Interviewer: The target is a cystatin domain-containing protein from Fagaceae: MKAQKYCYYLFLLTLLILPIYATDFGGKPGVRGKHGWKPIKNIKDPYVKGIADFALFESNKRLHFNLLFEGVLRGQTRSSNGTYFRLVVAAKNGAHIRNYRTVVFEQPWADLRKLVYLIAFKKH

The starting binder is a nanobody: QVQLVESGGALVQPGGSLRLSCAASGFTFSSSNFRWYRQAPGKEREWVAYIYYNGDDKSYEDSVKGRFTISRDDARNTVYLQMNSLKPEDTAVYYCAKHEWVGYGRTSNSWGQGTQVTVSS

Computed backbone of the complex, before any changes:
């Protein structure tokens, strides 16, 4: 049961990611989105925190991390048969706070929410 | 103590228009997402329209695109469904719902009692 659910979720994630990379012929990068990415006006909105909490929870569960939410620094949304949230999330990793880039996709009408990725910023 | 009260349902002729209202109380309206669904007799409930907390992100079921518009007025704690070019197949009880995520992977709806829309000659 769990393995079949993960296969289904991974399959949905691959289908959702493919349109982002389809630019080899006949199109330019960024032409796909009519509306593009738009900034989130109120980054402190509890809904946006809920997206960040989901991203950290899924990362902690799948990769055995213990990331603790600190804040959302900025983010954007994009509509494409659902809503992509692209956020920069600060989270505590052990003794240090790091910034993470994350994308969460959801179709709330279908009760669907998926972590596309969460990646640490490189240290400089 | 979430309360949602739908109103504005009526009998209308095909091609007519209606605006449904959903008055909300008992929670923070401005950070909540809402949806409309409908249920015709003997049929399963179907999603109609969805609006995000920000008022800008909206989605519609294919059969109502271009005819229905969901909107919100945060000053009045009210969600609307403007229905134009109504057809007999739009006949149903229409429900407003507050949609929320629970436990990161689950969802919950709080919805009202519904308002009847009948499209008939």
């Amino acid at each position: 049961m769990k393995a079949q659910k993960y296969c289904y979720y991974l399959f949905l994630l691959t289908l959702l990611i493919l349109p982002i990379y389809a630019t080899d012929f006949g199109g330019k990068p960024g032409v796909r989105g009519k509306h593009g990415w738009k900034p989130i006006k109120n980054i402190k909105d509890p809904y946006v925190k809920g997206i960040a909490d989901f991203a950290l929870f899924e990362s902690n569960k799948r990769l055995h991390f213990n990331l603790l939410f600190e804040g959302v620094l900025r983010g954007q949304t994009r509509s494409s048969n659902g809503t992509y949230f692209r956020l920069v999330v600060a989270a505590k990793n052990g003794a240090h706070i790091r910034n993470y880039r994350t994308v969460v996709f959801e179709q709330p009408w279908a009760d669907l929410r998926k972590l596309v990725y969460l990646i640490a910023f490189k240290k400089h | 103590q979430v309360q949602l009260v739908e109103s504005g349902g009526a009998l209308v002729q095909p091609g007519g228009s209606l605006r449904l209202s959903c008055a909300a109380s008992g929670f923070t309206f401005s950070s909540s997402n809402f949806r409309w669904y409908r249920q015709a007799p003997g049929k399963e409930r179907e999603w109609v329209a969805y609006i995000y907390y920000n008022g800008d992100d909206k989605s519609y079921e294919d059969s109502v695109k271009g005819r229905f518009t969901i909107s919100r007025d945060d000053a009045r704690n009210t969600v609307y469904l403007q229905m134009n070019s109504l057809k007999p197949e739009d006949t149903a009880v229409y429900y407003c719902a507050k949609h929320e995520w629970v436990g990161y992977g689950r969802t919950s709806n709080s919805w009202g009692q519904g308002t009847q829309v009948t499209v008939s000659s």

How does it sit?

Designer: With each chain numbered sequentially, the binder's CDR1 and CDR2 loops meet target Tyr47, while CDR2 and framework Trp47 touch target Trp109. CDR3 reaches target Asp111 and the helix bearing Phe54 and Phe57. Every structure and binding effect here is computed, not measured.

Interviewer: Does the Asn33Val, Trp101Asp, Tyr104Trp variant enhance binding?

Designer: Asn33 in CDR1 and Trp101 in CDR3 hydrogen-bond to target Tyr47. Trp101 also lies against target Pro108 through to Arg113, and Tyr104 against the helix. No, predicted binding is reduced, and no reliable pose emerges. Trading a broad ring for a small acid may cost packing, but the three mutations cannot be separated.

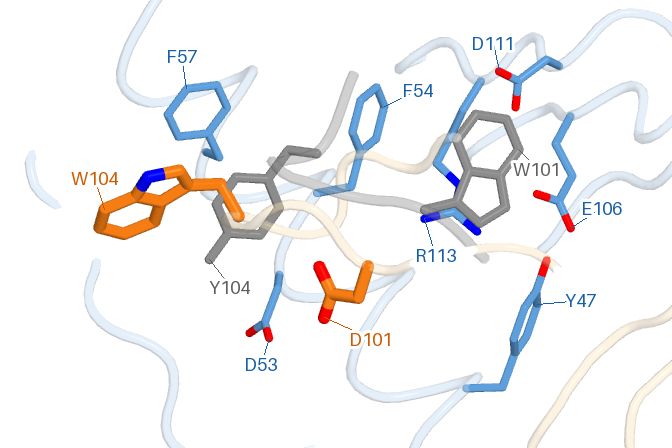
Trp101Asp and Tyr104Trp near target Tyr47, Phe54 and Arg113, with old side chains gray, new ones orange and target residues blue. Only one of the repeated predictions is pictured each time, with dashes for its possible hydrogen bonds; only those that persist from model to model count as bonds in the text.

Interviewer: What happens to affinity with His99Lys and Tyr104Gly in CDR3?

Designer: His99 hydrogen-bonds to target Asp111 and the Pro108 backbone, while Tyr104 covers target Asp53, Phe54 and Phe57. Predicted affinity holds about steady, so the baseline stays. Lysine forms a salt bridge with target Asp111, perhaps offsetting the packing that glycine gives up.

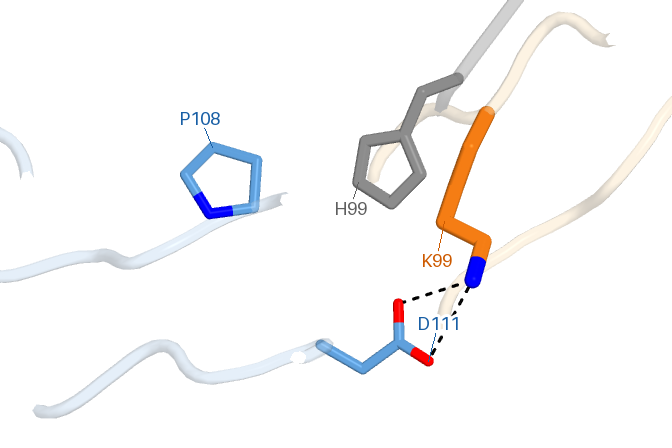
His99Lys beside target Pro108 and Asp111.

Interviewer: Suppose Asn33His, Tyr52His and His99Trp were present. Would this be a poorer binder?

Designer: Asn33 touches target Tyr47, His99 meets target Pro108 and Asp111, and Tyr52 in CDR2 hydrogen-bonds to target Thr83 and Glu106. Yes, it is predicted to be far poorer. Its placement is uncertain, so crowding by tryptophan is only a guess.

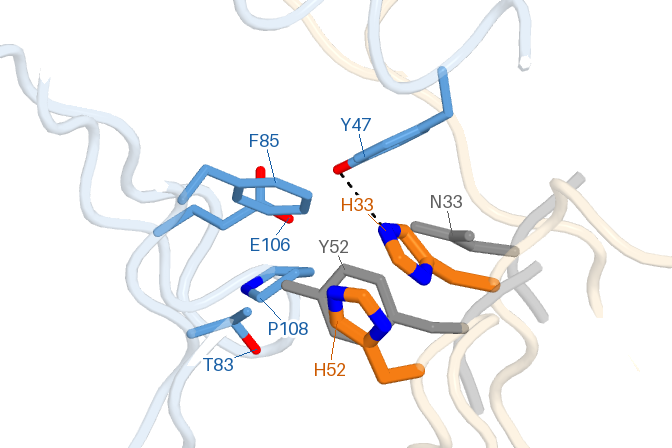
Tyr52His and Asn33His near target Tyr47, Thr83 and Glu106.

Interviewer: Do Tyr50Val and Asp56Lys in CDR2 weaken or strengthen the grip?

Designer: Tyr50 rests on target Pro108 and Trp109, and Asp56 pairs with target Lys41. The modelled grip is essentially unchanged, and neither mutation is kept. Valine retains both packing partners while lysine loses the salt bridge, suggesting that neither the ring nor that bridge is essential.

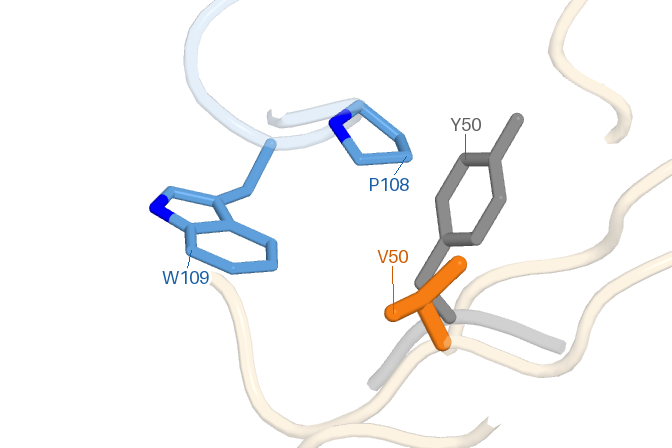
Tyr50Val beside target Pro108 and Trp109.

Interviewer: Do Tyr52Leu and Asp57Gln enhance binding?

Designer: Tyr52 sits among target Tyr47, Thr83, Phe85, Glu106 and Pro108. Asp57, also in CDR2, pairs with target Lys38 and hydrogen-bonds to Ser79. Yes, predicted binding is enhanced, and this becomes the baseline. Leucine still touches target Tyr47 and Thr83. Glutamine keeps the hydrogen bond and adds packing against target Gly82 and Trp109, while binder Asp56 switches to target Lys38. Gaining packing while that lysine keeps an acidic partner may explain the improvement.

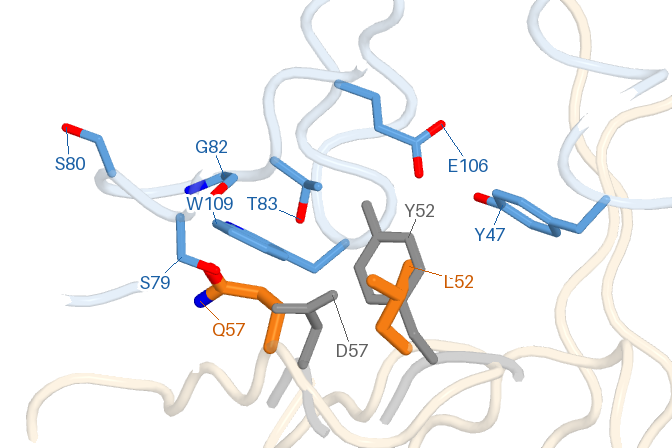
Tyr52Leu and Asp57Gln among target Tyr47, Ser79, Thr83 and Trp109.

Interviewer: How does affinity respond to Tyr53Phe and Gln57Thr?

Designer: Tyr53 in CDR2 lies against target Asp45, Tyr47 and Phe85, and Gln57 spans target Ser79, Gly82 and Trp109. Computed affinity falls. Phenylalanine keeps the same partners. Threonine hydrogen-bonds to target Ser79 and Thr83 but loses glutamine's packing, so its shorter reach is the likelier cause.

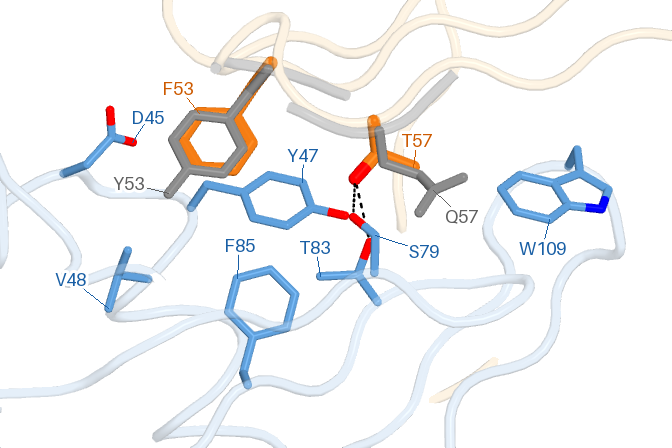
Tyr53Phe and Gln57Thr near target Tyr47, Ser79, Thr83 and Trp109.

Interviewer: Suppose the baseline carried Leu52Lys and Gln57Asp. Would it bind more poorly?

Designer: Leu52 contacts target Tyr47 and Thr83, and Gln57 reaches target Ser79, Gly82 and Trp109. Yes, far more poorly in the prediction, with no dependable pose. Since the starting design accommodates Asp57, suspicion falls on burying lysine's charge.

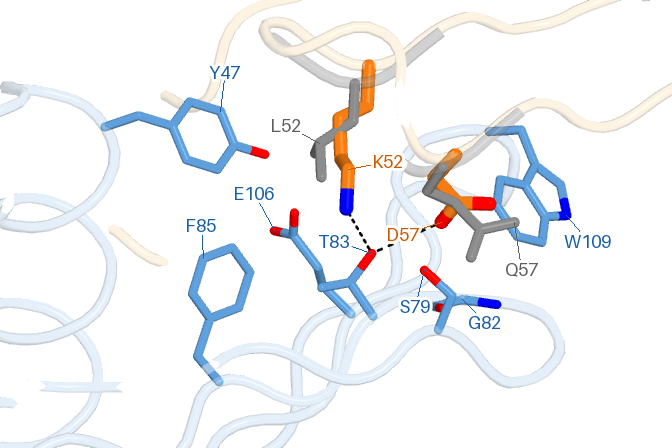
Gln57Asp and Leu52Lys near target Tyr47, Ser79, Thr83 and Trp109.

Interviewer: Do Tyr53Val, Gln57Tyr and Trp101Tyr loosen or tighten the hold?

Designer: Tyr53 and Trp101 both touch target Tyr47, Trp101 also hydrogen-bonds to target Glu106, and Gln57 meets target Trp109. The predicted hold loosens greatly. Shrinking two aromatics while enlarging the glutamine may spoil the fit, though no trustworthy structure confirms that.

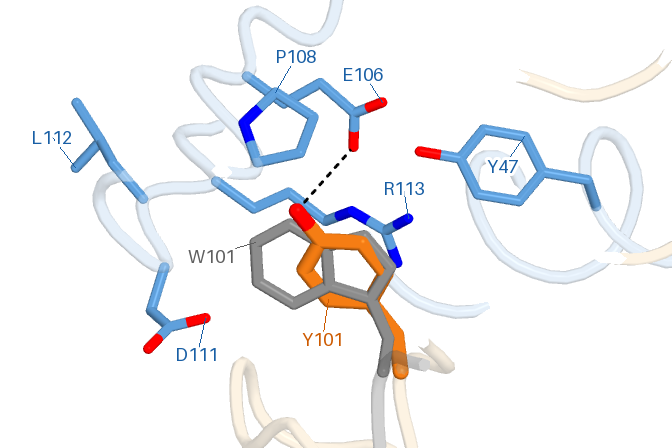
Trp101Tyr among target Tyr47, Glu106, Pro108 and Arg113.

Interviewer: Does combining Ser30Asp, Tyr53Asn and Tyr104Val enhance binding?

Designer: Ser30 in CDR1 grazes target Asp45, Tyr53 leans on that same residue and target Tyr47 and Phe85, and Tyr104 covers target Phe54 and Phe57. No, predicted binding drops sharply, and the pose is unresolved. Repulsion between acids and lost ring packing are both plausible.

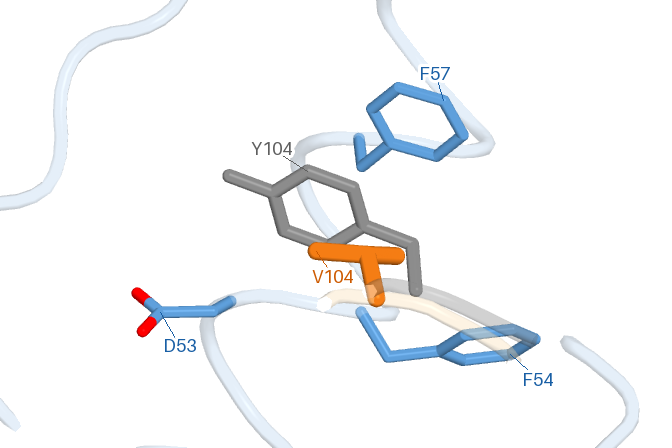
Tyr104Val beside target Asp53, Phe54 and Phe57.

Interviewer: What happens to affinity with Tyr50Asp, Tyr53Phe and Ser59Gly, all in CDR2?

Designer: Tyr50 and Ser59 sit against target Trp109, and Tyr53 against target Asp45, Tyr47 and Phe85. Predicted affinity falls steeply. Phenylalanine keeps its aromatic partners and aspartate finds target Arg32, but binder positions 47, 50 and 59 all lose target Trp109. A salt bridge apparently cannot replace that packing.

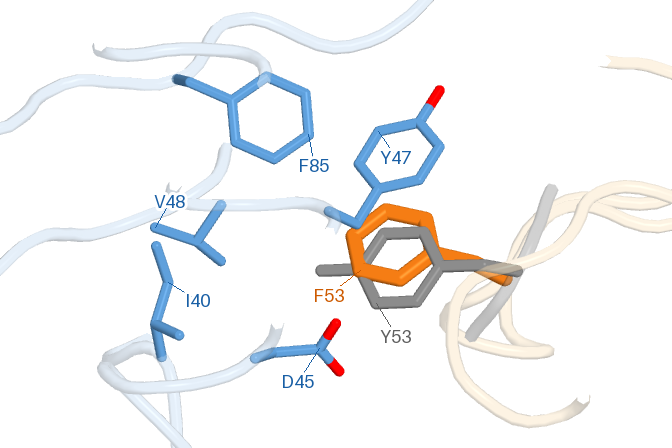
Tyr53Phe among target Asp45, Tyr47 and Phe85.

Interviewer: With Gly55Tyr, Asp56Leu and Ser59Asn in that loop, would the binder be poorer?

Designer: Gly55 has no stable contact, Asp56 pairs with target Lys38, and Ser59 touches target Trp109. Yes, it is expected to be poorer. Asparagine keeps that packing, but neither tyrosine nor leucine engages the target. Losing the salt bridge or glycine's backbone freedom may be responsible.

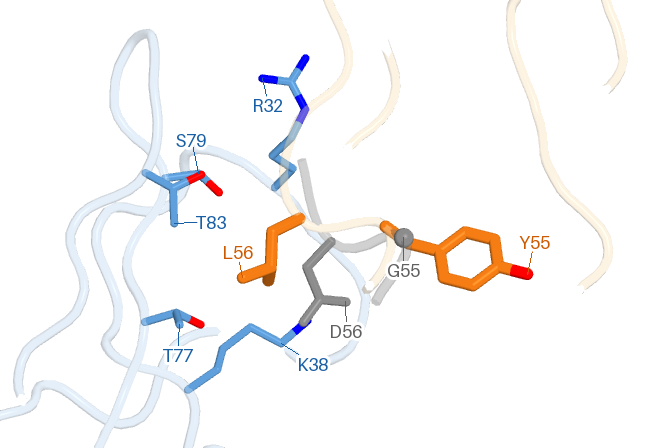
Asp56Leu and Gly55Tyr near target Lys38 and Ser79.

Interviewer: Do Asn33Asp and Leu52Gln weaken or strengthen the grip?

Designer: Both existing residues touch target Tyr47, and Leu52 also meets target Thr83. The predicted grip is essentially unchanged, so the baseline stands. Aspartate keeps asparagine's hydrogen bond but sits near the like-charged target Glu106. Glutamine exchanges packing for a hydrogen bond to target Thr83, possibly an even trade.

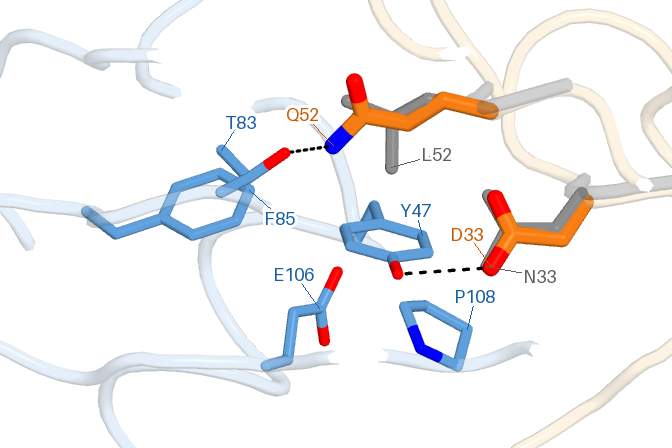
Leu52Gln and Asn33Asp near target Tyr47, Thr83 and Glu106.

Interviewer: Does the Leu52Asp, Tyr53Lys variant bind better?

Designer: Leu52 and Tyr53 together cover target Asp45, Tyr47, Thr83 and Phe85. No, modelled binding is reduced. Lysine gains a salt bridge to target Asp45, but aspartate makes no lasting contact and binder Asn33 loses target Tyr47. This largely aromatic patch seems ill suited to the charged pair.

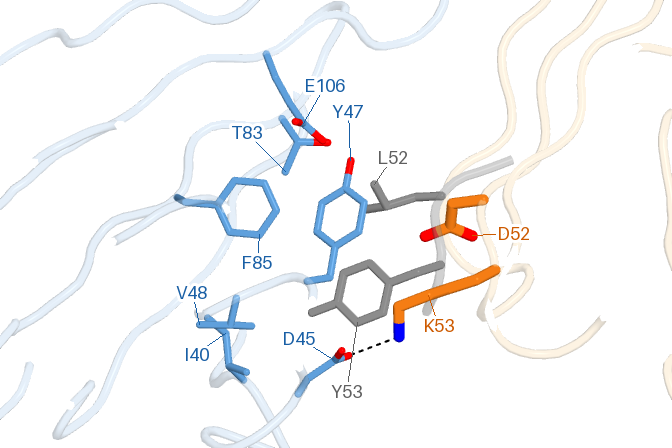
Tyr53Lys and Leu52Asp near target Asp45, Tyr47 and Phe85.

Interviewer: What happens to affinity when Asn33Asp, His99Arg and Gly103Arg are introduced?

Designer: In the baseline, Asn33 hydrogen-bonds to target Tyr47, His99 rests on target Pro108, and Gly103 in CDR3 has no regular partner. Predicted affinity rises, making this the new baseline. Arg99 forms a salt bridge with target Asp111, replacing the one from binder Arg35. Asp33 still touches target Tyr47, though binder Trp101 lets go of it, and Arg103 finds no steady contact. The new charge pair is a plausible contributor, but this round does not isolate it.

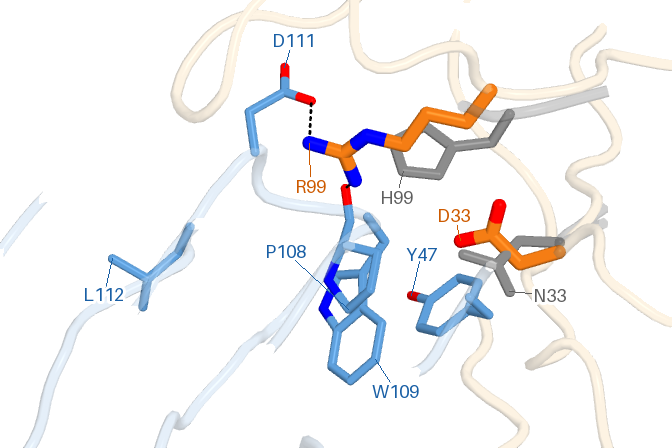
Asn33Asp and His99Arg near target Tyr47, Pro108 and Asp111.

Interviewer: Suppose Ser31Leu, Asp33Met and Leu52Tyr were added. Would the binder become poorer?

Designer: Ser31 in CDR1 hydrogen-bonds to target Asp45, while Asp33 and Leu52 lie against target Tyr47. Yes, the prediction is far poorer. All three replacements make contacts, with tyrosine hydrogen-bonding to target Thr83 and Glu106. Yet serine's bond disappears, binder Trp47 loses target Trp109, and binder Arg35 and Tyr50 lose contacts with target Pro108. The added bulk may lever the binder off that loop.

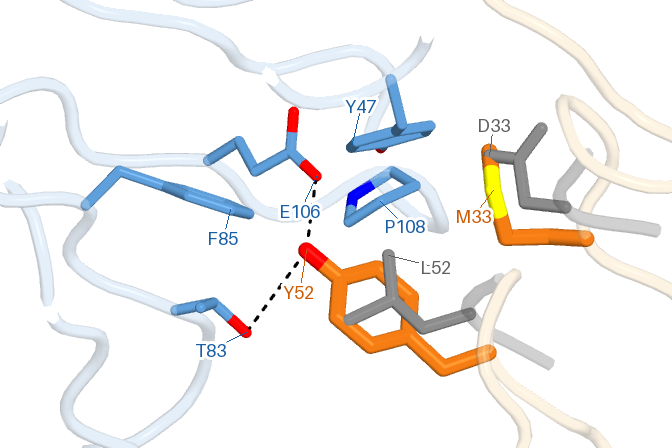
Leu52Tyr and Asp33Met among target Tyr47, Thr83, Glu106 and Pro108.

Interviewer: Which design is best overall?

Designer: The one carrying Asn33Asp, Tyr52Leu, Asp57Gln, His99Arg and Gly103Arg, which has a confidently modelled interface and is predicted to bind far better than the start: QVQLVESGGALVQPGGSLRLSCAASGFTFSSSDFRWYRQAPGKEREWVAYILYNGDQKSYEDSVKGRFTISRDDARNTVYLQMNSLKPEDTAVYYCAKREWVRYGRTSNSWGQGTQVTVSS

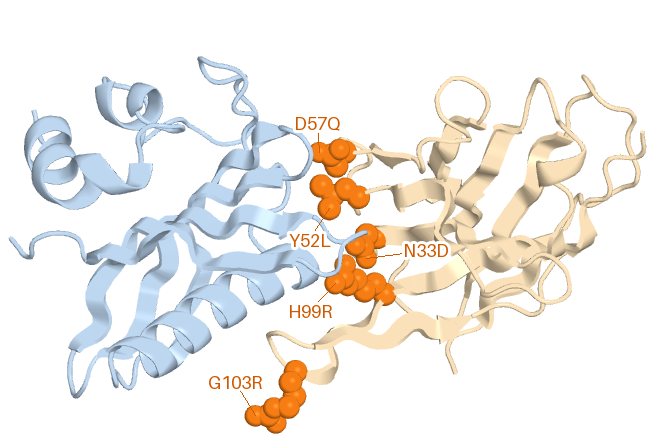
The whole final complex, with the target pale blue, the binder pale orange and side chains differing from the start as orange spheres.

Interviewer: What does this target want from a binder?

Designer: The mutations come in groups, so individual preferences are inferences. Around target Tyr47, the predictions favor compact binder residues at 31 and 33, a medium-sized uncharged residue at 52 and an aromatic at 53. Around target Trp109, they favor packing from binder Trp47, Ser59, Gln57 and a hydrophobic residue at 50. The favored charge pairs join binder Arg99 to target Asp111 and binder Asp56 to target Lys38. Binder Trp101 remains against target Arg113, and binder Tyr104 against the helix's phenylalanines, though that tyrosine may be dispensable.

The predictions argue against charge at 52, enlarging 31, 33 and 52 together, and gaining polar contacts at the expense of packing around target Pro108 and Trp109.